The target is a DUF6924 domain-containing protein from Actinomycetes.

Target sequence: MTTLPSSPVLVRTWFGDDDAWAALAEEARTPSEDGFLAHLSLVDDRAFEGMDADALRAKQTAGPIVSFLADETTLTSAEHPVLAVWVLPRADGGFRPFRVLPAHLWSVENNINLANMDWADFTTSTGEDGVFRGF

Starting antibody Fv, numbered sequentially along each chain: VH: QVQLQQPGAELVKPGASVKLSCKASGYSSKNYVTNWVKQRPGQGLEWIGNINLLGGYAHYNEKFKNKATLTVDTSSSTAYMQLSSLTSDDSAVYYCANNRYYPWYWGQGTLVTVSA VL: DIVMTQAAPSVPVTPGESVSISCRSSKSLPFFFGKSTLYWFLQRPGQSPQLLIYRGSKRFSGVPDRFSGSGSGTAFTLRISRVEAEDVGVYYCLQINYNADTFGAGTKLELK

A model of the two together, with the target as the first chain:
């Protein structure tokens, strides 16, 4: 059974476009203008092809509170909307995944994993298309 | 009512290690972070690191990453900090401070004295 | 790392005066909907720190309304109107929302 790091992750789950993944990976490693960066282990392993939020939760039962998936929607859309997933079991409240642009991964990862903000702070700040593009 | 319980004092010898505890009560959820803060006599507050109770994922101030090790026992709502290779510079009050969302609640601190 | 600077190490006051305590960050702090990642704490002599202001401007439960926080970006202020004897102590700012939480060095409020 293939394992995931115990750190927050960005897992590639769709393998139809290597150049899209490489572009996303570069975006995810780029700090914000003010120097903030999401603490992510980038996972590019075909063993995780087709992984959804439930499968991610089954693999990350300790460590971070939030981790991320790069799925077909992420890698075929120009903005690369990444799926944010509350991964720990028995999380408080309703925790439907939401989409986040790479430039704002730091905000979701830092604030959720440090318990600085609620999931609802992000989900109520998404656009009409369900994508968080910053506050 | 959130409360944090820390031992009042620890007396240790140079070169030894000590493991400090911080037990929380009064939270309705175990989804919170314990911060550890150092204060030497007459000095300011220094953030050492933090750890989430649920997952045990820790962050460290670079200054302390080779001095402190943070762990948790989720079932007992207890956070721990082990300080290694103690010197007189480690003599200080060590606070735990917990936050969920916004409010911070502080323990009363543990006075660590490193003396030959 | 974000460096938090409290330029004044101490501020002497007479009871009844109003004072401001400044805190500056080396980088702009995240901000949305009037909320920031900045906190203010008071440590009275012989006590553990206590929360006064969170998210830049929100008073914690039980904190008198003579305390107010303001600012954004890199510049933040704690204002204390009509200082009382019980306000003596060291005031620390803290930022959280980055890889490492960072305290300012503290500003001691002293009675003249």
């Amino acid at each position: 059974m293939t394992t995931l790091p115990s750190s927050p992750v960005l897992v590639r789950t769709w393998f139809g476009d290597d150049d899209a993944w490489a572009a996303l990976a570069e975006e995810a490693r780029t700090p914000s203008e003010d120097g903030f960066l999401a603490h992510l282990s980038l996972v590019d392993d075909r063993a995780f092809e087709g992984m959804d939020a439930d499968a991610l939760r089954a693999k990350q039962t300790a460590g971070p509170i939030v981790s991320f998936l790069a799925d077909e929607t992420t890698l075929t859309s120009a903005e690369h909307p990444v799926l944010a997933v509350w991964v720990l079991p028995r999380a408080d409240g309703g925790f439907r995944p939401f989409r986040v642009l790479p430039a704002h991964l730091w905000s979701v990862e830092n604030n959720i994993n440090l318990a600085n903000m609620d999931w609802a702070d992000f989900t109520t700040s998404t656009g009409e298309d369900g994508v968080f593009r910053g506050f | 009512q959130v409360q944090l319980q820390q031992p009042g004092a620890e007396l240790v010898k140079p070169g030894a290690s000590v493991k400090l505890s911080c037990k929380a009560s009064g939270y309705s959820s175990k989804n919170y972070v314990t911060n550890w803060v150092k204060q030497r006599p007459g000095q300011g507050l220094e953030w050492i690191g933090n750890i989430n109770l649920l997952g045990g994922y820790a962050h460290y101030n670079e200054k302390f990453k080779n001095k402190a090790t943070l762990t948790v026992d989720t079932s007992s709502s207890t956070a721990y900090m082990q300080l290694s290779s103690l010197t007189s510079d480690d003599s200080a009050v060590y606070y735990c401070a917990n936050n969920r969302y916004y409010p911070w609640y502080w323990g009363q601190g543990t006075l660590v004295t490193v003396s030959a | 790392d974000i460096v938090m600077t409290q330029a004044a190490p101490s501020v002497p006051v007479t009871p009844g005066e109003s004072v401001s305590i400044s805190c500056r960050s080396s980088k702009s702090l995240p901000f949305f909907f009037g909320k920031s990642t900045l906190y203010w704490f008071l440590q009275r002599p012989g006590q553990s720190p206590q929360l006064l202001i969170y998210r830049g401007s929100k008073r914690f439960s039980g904190v008198p309304d003579r305390f107010s926080g303001s600012g954004s970006g890199t510049a933040f202020t704690l204002r204390i109107s009509r200082v009382e004897a019980e306000d003596v102590g060291v005031y620390y700012c803290l930022q959280i929302n980055y890889n490492a939480d960072t305290f300012g060095a503290g500003t001691k409020l002293e009675l003249k």

All structures and outcomes here are computed predictions, not laboratory measurements.

## Round 1

What follows from heavy-chain G to Q at position 55 and light-chain R to Y at position 55? The glycine hydrogen-bonds to target G63, backbone to backbone; the arginine grazes target M117.

Result: A predicted loss, with no reliable placement on the target. Glutamine may crowd the backbone pairing, though neither edit is tested alone. The starting design remains the parent sequence.

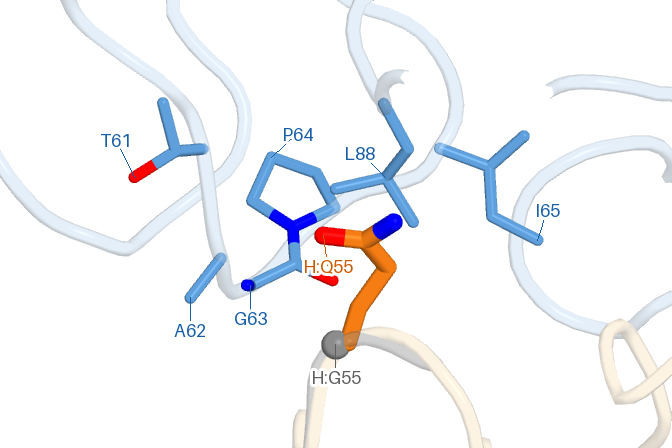
Heavy-chain G (gray) to Q (orange) at position 55, overlaid on the earlier pose near target G63 and P64 (blue). Throughout, dashed lines are the polar contacts of just the one model drawn; the text goes by what most predictions agree on, which may be fewer bonds.

## Round 2

Heavy-chain S29 has no lasting contact, while light-chain F32 rests against target M117 and F135. What about S to F at position 29 and F to L at position 32?

Result: The pair underperforms in silico and is dropped. Its binding geometry is uncertain, so contacts cannot explain why.

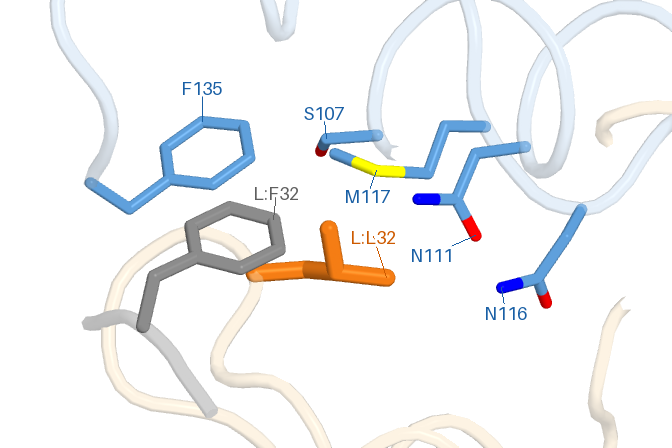
Light-chain F to L at position 32, near target M117 and F135.

## Round 3

How do heavy-chain G to D at position 55 and light-chain I to T at position 96 fare? The glycine bonds to target G63; the isoleucine has no regular target partner.

Result: Together they are expected to hurt, and neither stays. No dependable pose emerges; aspartate may suit the close backbone approach poorly.

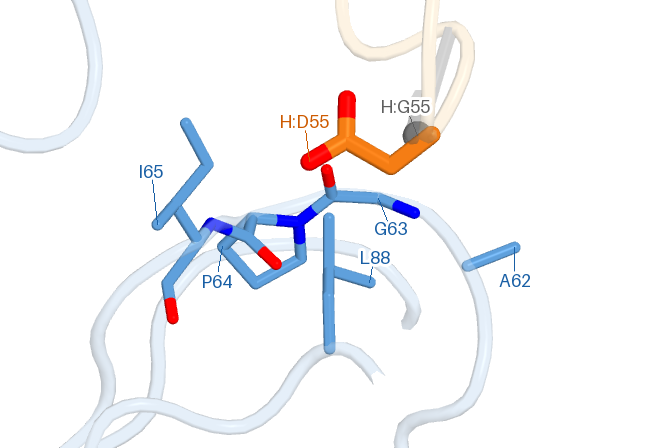
Heavy-chain G to D at position 55, overlaid on the earlier pose near target G63.

## Round 4

Heavy-chain S28 makes no consistent contact, and heavy-chain N99 skims target L114, A115 and N116. What comes of S to T at position 28 and N to H at position 99?

Result: A predicted gain, giving a new parent sequence. Threonine stays unengaged, while histidine hydrogen-bonds to the backbone of target L114. Its slightly longer reach plausibly explains the improvement, although the edits come together.

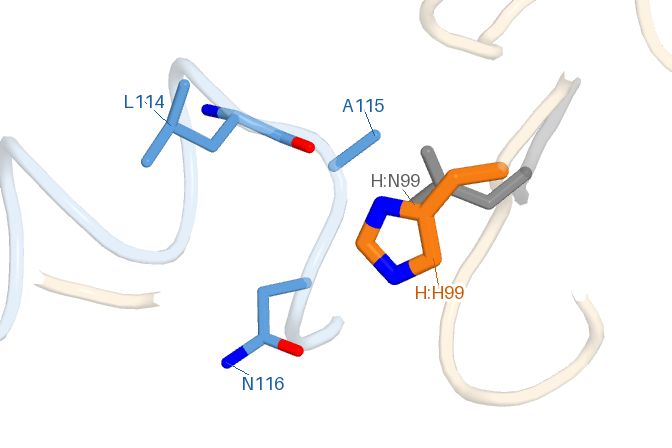
Heavy-chain N to H at position 99, near target L114 and N116.

## Round 5

What if the light chain takes F to Y at position 33 and N to D at position 99? The phenylalanine lies against target M117, D121 and F135; the asparagine touches and hydrogen-bonds to target H39.

Result: This poorer predicted binder is set aside. Both edits add polarity, but without a trustworthy pose the cause remains open.

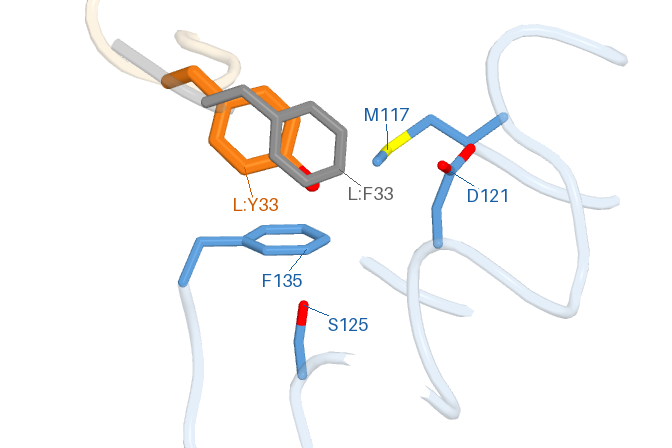
Light-chain F to Y at position 33, near target M117, D121 and F135.

## Round 6

Heavy-chain Y102 now has no persistent contact, and light-chain N97 hydrogen-bonds to target N116. What do Y to F at position 102 and N to L at position 97 do?

Result: They are predicted to stabilize the complex, and both join the parent sequence. Phenylalanine finds no steady partner, but leucine meets target F36, perhaps a profitable trade of a polar bond for hydrophobic packing. Heavy-chain N31 gains contact with target W86; heavy-chain R100 loses its salt bridge to target D118, and light-chain N99 its packing against target H39.

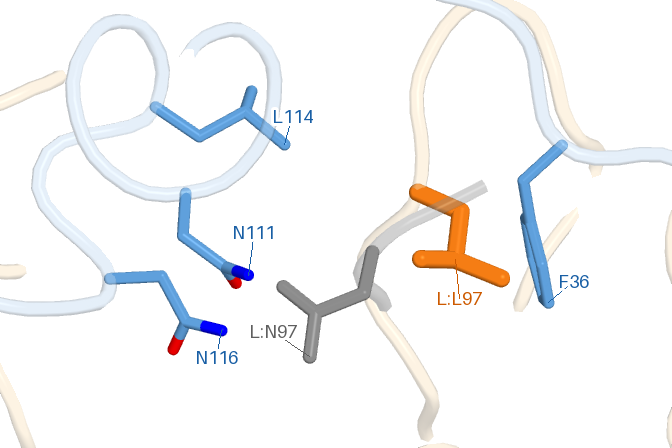
Light-chain N to L at position 97, near target F36 and N116.

## Round 7

Heavy-chain V33 touches target L114, and heavy-chain Y101 bonds to target A115's backbone and touches M117. Light-chain S28 brushes target D34 and F36, while light-chain Y98 contacts target H39, E109, N110 and L114. What happens with V to H at position 33, Y to N at position 101, S to R at position 28 and Y to W at position 98?

Result: The set underperforms in silico and is discarded. Histidine bonds to target N113's backbone and touches A115; asparagine keeps the backbone bond and adds a hydrogen bond to target D118. Arginine forms a salt bridge with target D34, and tryptophan meets target F36 and H39. Light-chain F32 leaves target N111. Lost packing around target L114 may outweigh the new polar bonds.

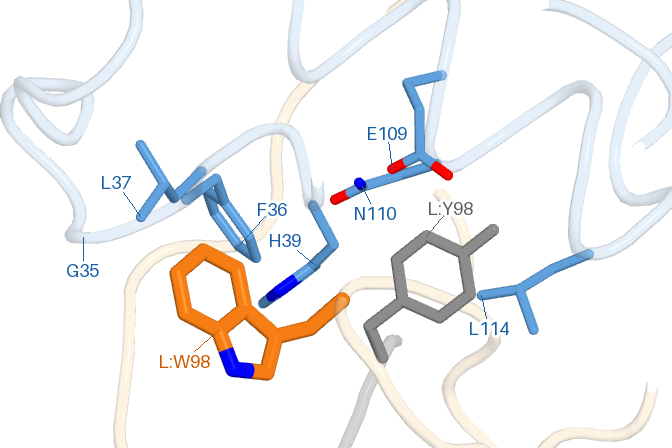
Light-chain Y to W at position 98, near target F36, H39 and L114.

## Round 8

Heavy-chain L54 grazes target L88 and P89, and heavy-chain R100 grazes target A115. Light-chain F33 contacts target M117 and D121, and light-chain L97 target F36. What about L to G at position 54, R to H at position 100, F to Y at position 33 and L to K at position 97?

Result: A large predicted loss; the parent sequence stands. Glycine and histidine make only glancing contacts, tyrosine meets target M117 and F135, and lysine stays against target F36, where burying a charge may be costly. Heavy-chain Y57 and light-chain P30 and F32 lose target P64, W106 and F135, respectively.

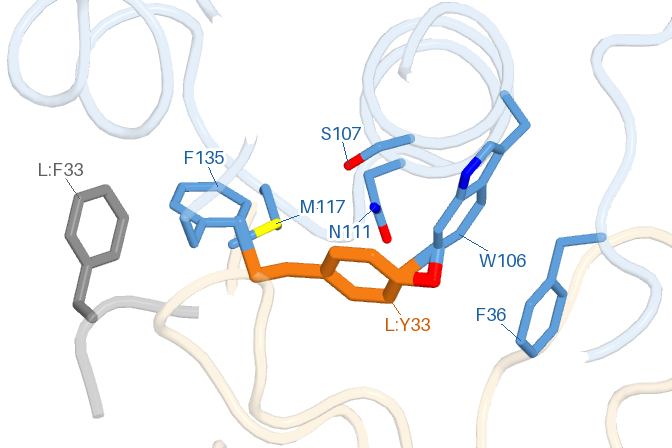
Light-chain F to Y at position 33, near target M117 and F135, with the old binder overlaid on the new pose.

## Round 9

How do heavy-chain L to R at position 54 and light-chain T to I at position 37 compare? The leucine lightly touches target L88 and P89; the threonine has no lasting contact.

Result: They are expected to hurt greatly and are not kept. The pose is unresolved, though arginine may be ill suited to those nonpolar neighbours.

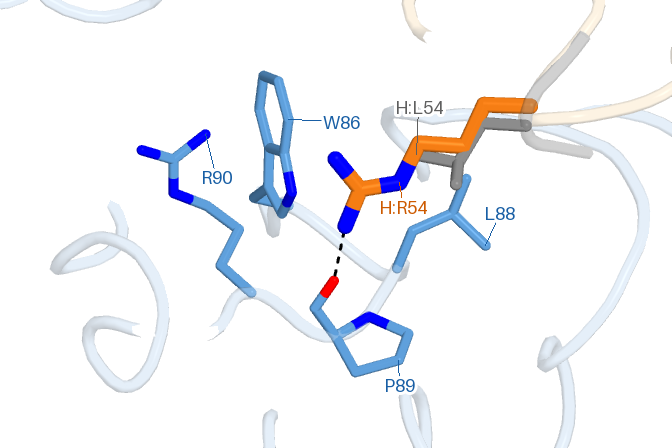
Heavy-chain L to R at position 54, near target L88 and P89.

## Round 10

Light-chain F32 contacts target N111, M117 and F135, and light-chain Y98 target H39, E109, N110 and L114. What follows from F to L at position 32 and Y to Q at position 98?

Result: A predicted near tie, leaving the parent sequence unchanged. Leucine retains only target F135. Glutamine touches target F36 and hydrogen-bonds to target N110 and the L37 backbone, possibly offsetting the reduced packing.

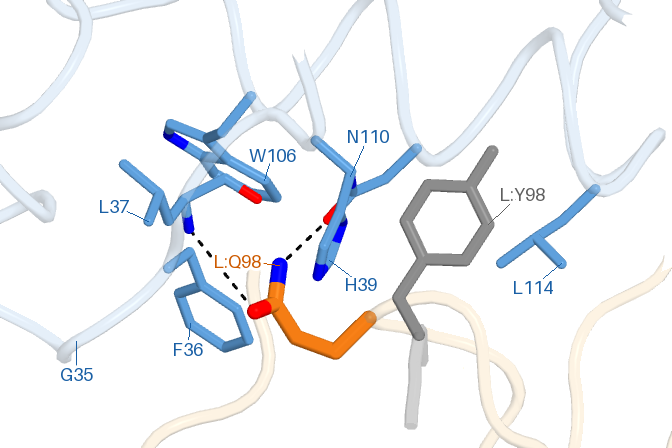
Light-chain Y to Q at position 98, near target F36, L37 and N110.

## Round 11

What of heavy-chain G to W at position 55 and light-chain F to V at position 31? The glycine pairs with target G63's backbone; the phenylalanine skims target F135.

Result: A far poorer predicted binder, which cannot be placed reliably and is dropped. Tryptophan's bulk may obstruct the backbone pairing.

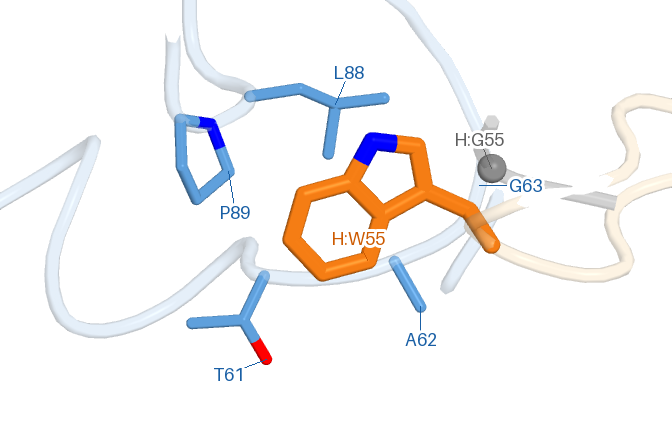
Heavy-chain G to W at position 55, overlaid on the earlier pose near target G63 and L88.

## Round 12

Heavy-chain G55 bonds to target G63, while light-chain I96 lacks a steady contact. How do G to L at position 55 and I to L at position 96 fare?

Result: They are predicted to destabilize the complex markedly, and neither is retained. No clear pose forms. Glycine's smallness or backbone flexibility may matter here, though each replacement has had a companion edit.

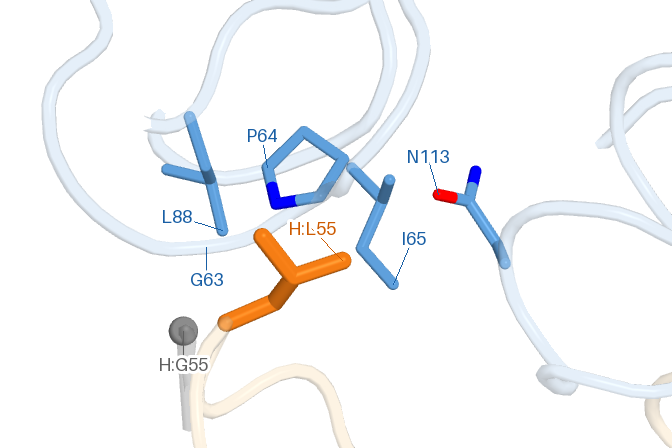
Heavy-chain G to L at position 55, overlaid on the earlier pose near target G63 and I65.

## Round 13

What comes of heavy-chain Y to K at position 101 and light-chain F to K at position 33? Both rings touch target M117; the tyrosine also bonds to target A115's backbone, and the phenylalanine contacts target D121.

Result: The variant outperforms in silico and becomes the parent sequence. Heavy-chain K101 keeps the backbone bond and forms salt bridges with target D118 and D121, while light-chain K33 has no stable partner. Heavy-chain R100 regains target D118, and heavy-chain H99 bonds to target N116. Light-chain Y98 shifts from target H39 and N110 to F36, and heavy-chain N31 leaves target W86. Positive charge facing the acidic patch is the likely benefit.

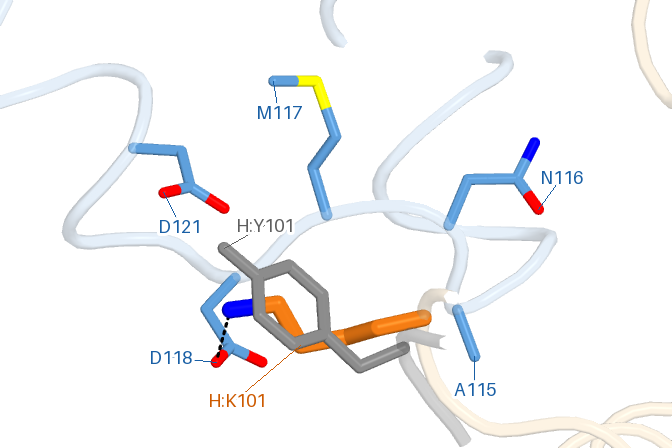
Heavy-chain Y to K at position 101, near target A115, D118 and D121.

## Round 14

Heavy-chain G55 bonds to target G63, and heavy-chain K101 to target A115, D118 and D121. Light-chain S28 brushes target D34 and F36, and light-chain L97 rests against target F36 and W106. What happens with G to H at position 55, K to H at position 101, S to N at position 28 and L to M at position 97?

Result: The predicted loss is large, no credible pose emerges, and the parent sequence stays. Replacing glycine and giving up lysine's charge are both plausible causes.

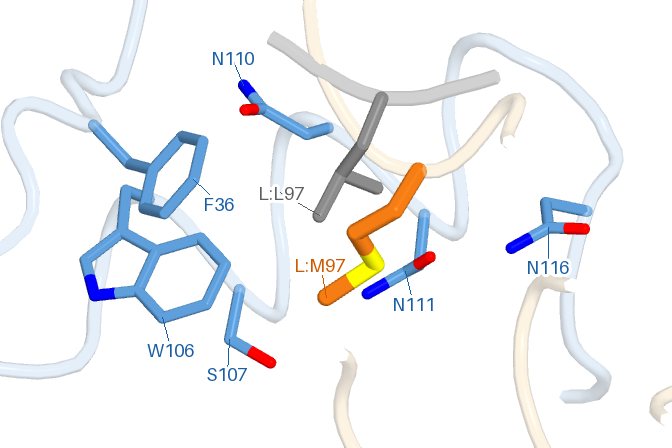
Light-chain L to M at position 97, near target F36 and W106.

## Round 15

Light-chain S28 grazes target D34 and F36, and light-chain F32 contacts target M117 and F135. Light-chain Y98 bonds to target G35's backbone and touches F36; light-chain N99 bonds to target H39. What about S to N at position 28, F to L at position 32, Y to I at position 98 and N to L at position 99?

Result: This is a better predicted binder, and all four edits stay. Light-chain L32 meets target N111 and M117, and light-chain I98 settles against target N110 and L114. Light-chain N28 and L99 make only faint contacts. Compact hydrophobic side chains may fit well enough to repay the lost hydrogen bonds, but no single edit can be credited.

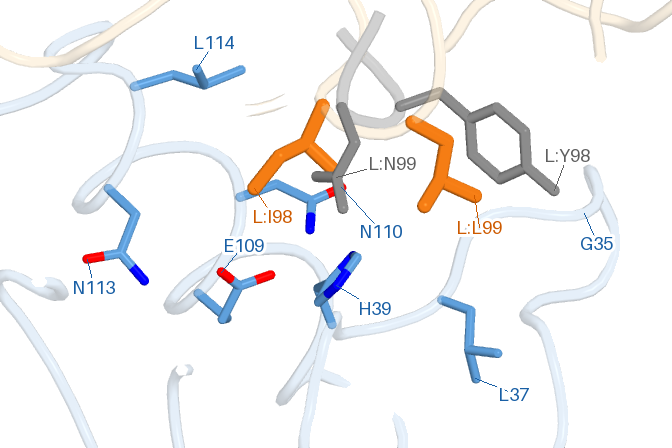
Light-chain Y to I at position 98 and N to L at position 99, near target H39, N110 and L114.

## What does this target want?

The best design combines rounds 4, 6, 13 and 15. It is a far better predicted binder than the start, with a confidently modelled interface.

Final sequence: VH: QVQLQQPGAELVKPGASVKLSCKASGYTSKNYVTNWVKQRPGQGLEWIGNINLLGGYAHYNEKFKNKATLTVDTSSSTAYMQLSSLTSDDSAVYYCANHRKFPWYWGQGTLVTVSA VL: DIVMTQAAPSVPVTPGESVSISCRSSKNLPFLKGKSTLYWFLQRPGQSPQLLIYRGSKRFSGVPDRFSGSGSGTAFTLRISRVEAEDVGVYYCLQILILADTFGAGTKLELK

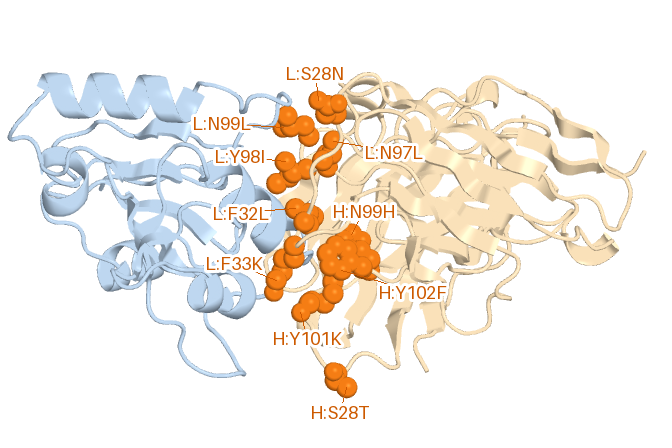
The final complex, with the target pale blue, the binder pale orange and changed side chains as orange spheres.

The predictions favor positive side chains at heavy-chain positions 100 and 101, facing the acidic patch of target D118 and D121, and histidine at heavy-chain position 99, bonding to target L114 and N116. Backbone bonds join heavy-chain G55 to target G63 and heavy-chain K101 to target A115.

Around these, they favor hydrophobic packing: light-chain I2, P30 and L97 on target F36; heavy-chain V33 and light-chain I98 on target L114; light-chain L32 on target M117; and heavy-chain L54 on target L88. Heavy-chain Y57 covers target S7, P8 and G63 and bonds to H39. In the final model, light-chain K33 lies along target M117 and F135 and forms a salt bridge with D121.

The predictions argue against replacing heavy-chain G55, putting glycine or arginine at heavy-chain position 54, or putting tyrosine at light-chain position 33, although each appears only alongside other edits. Extra polar bonds do not guarantee a predicted gain when packing is given up.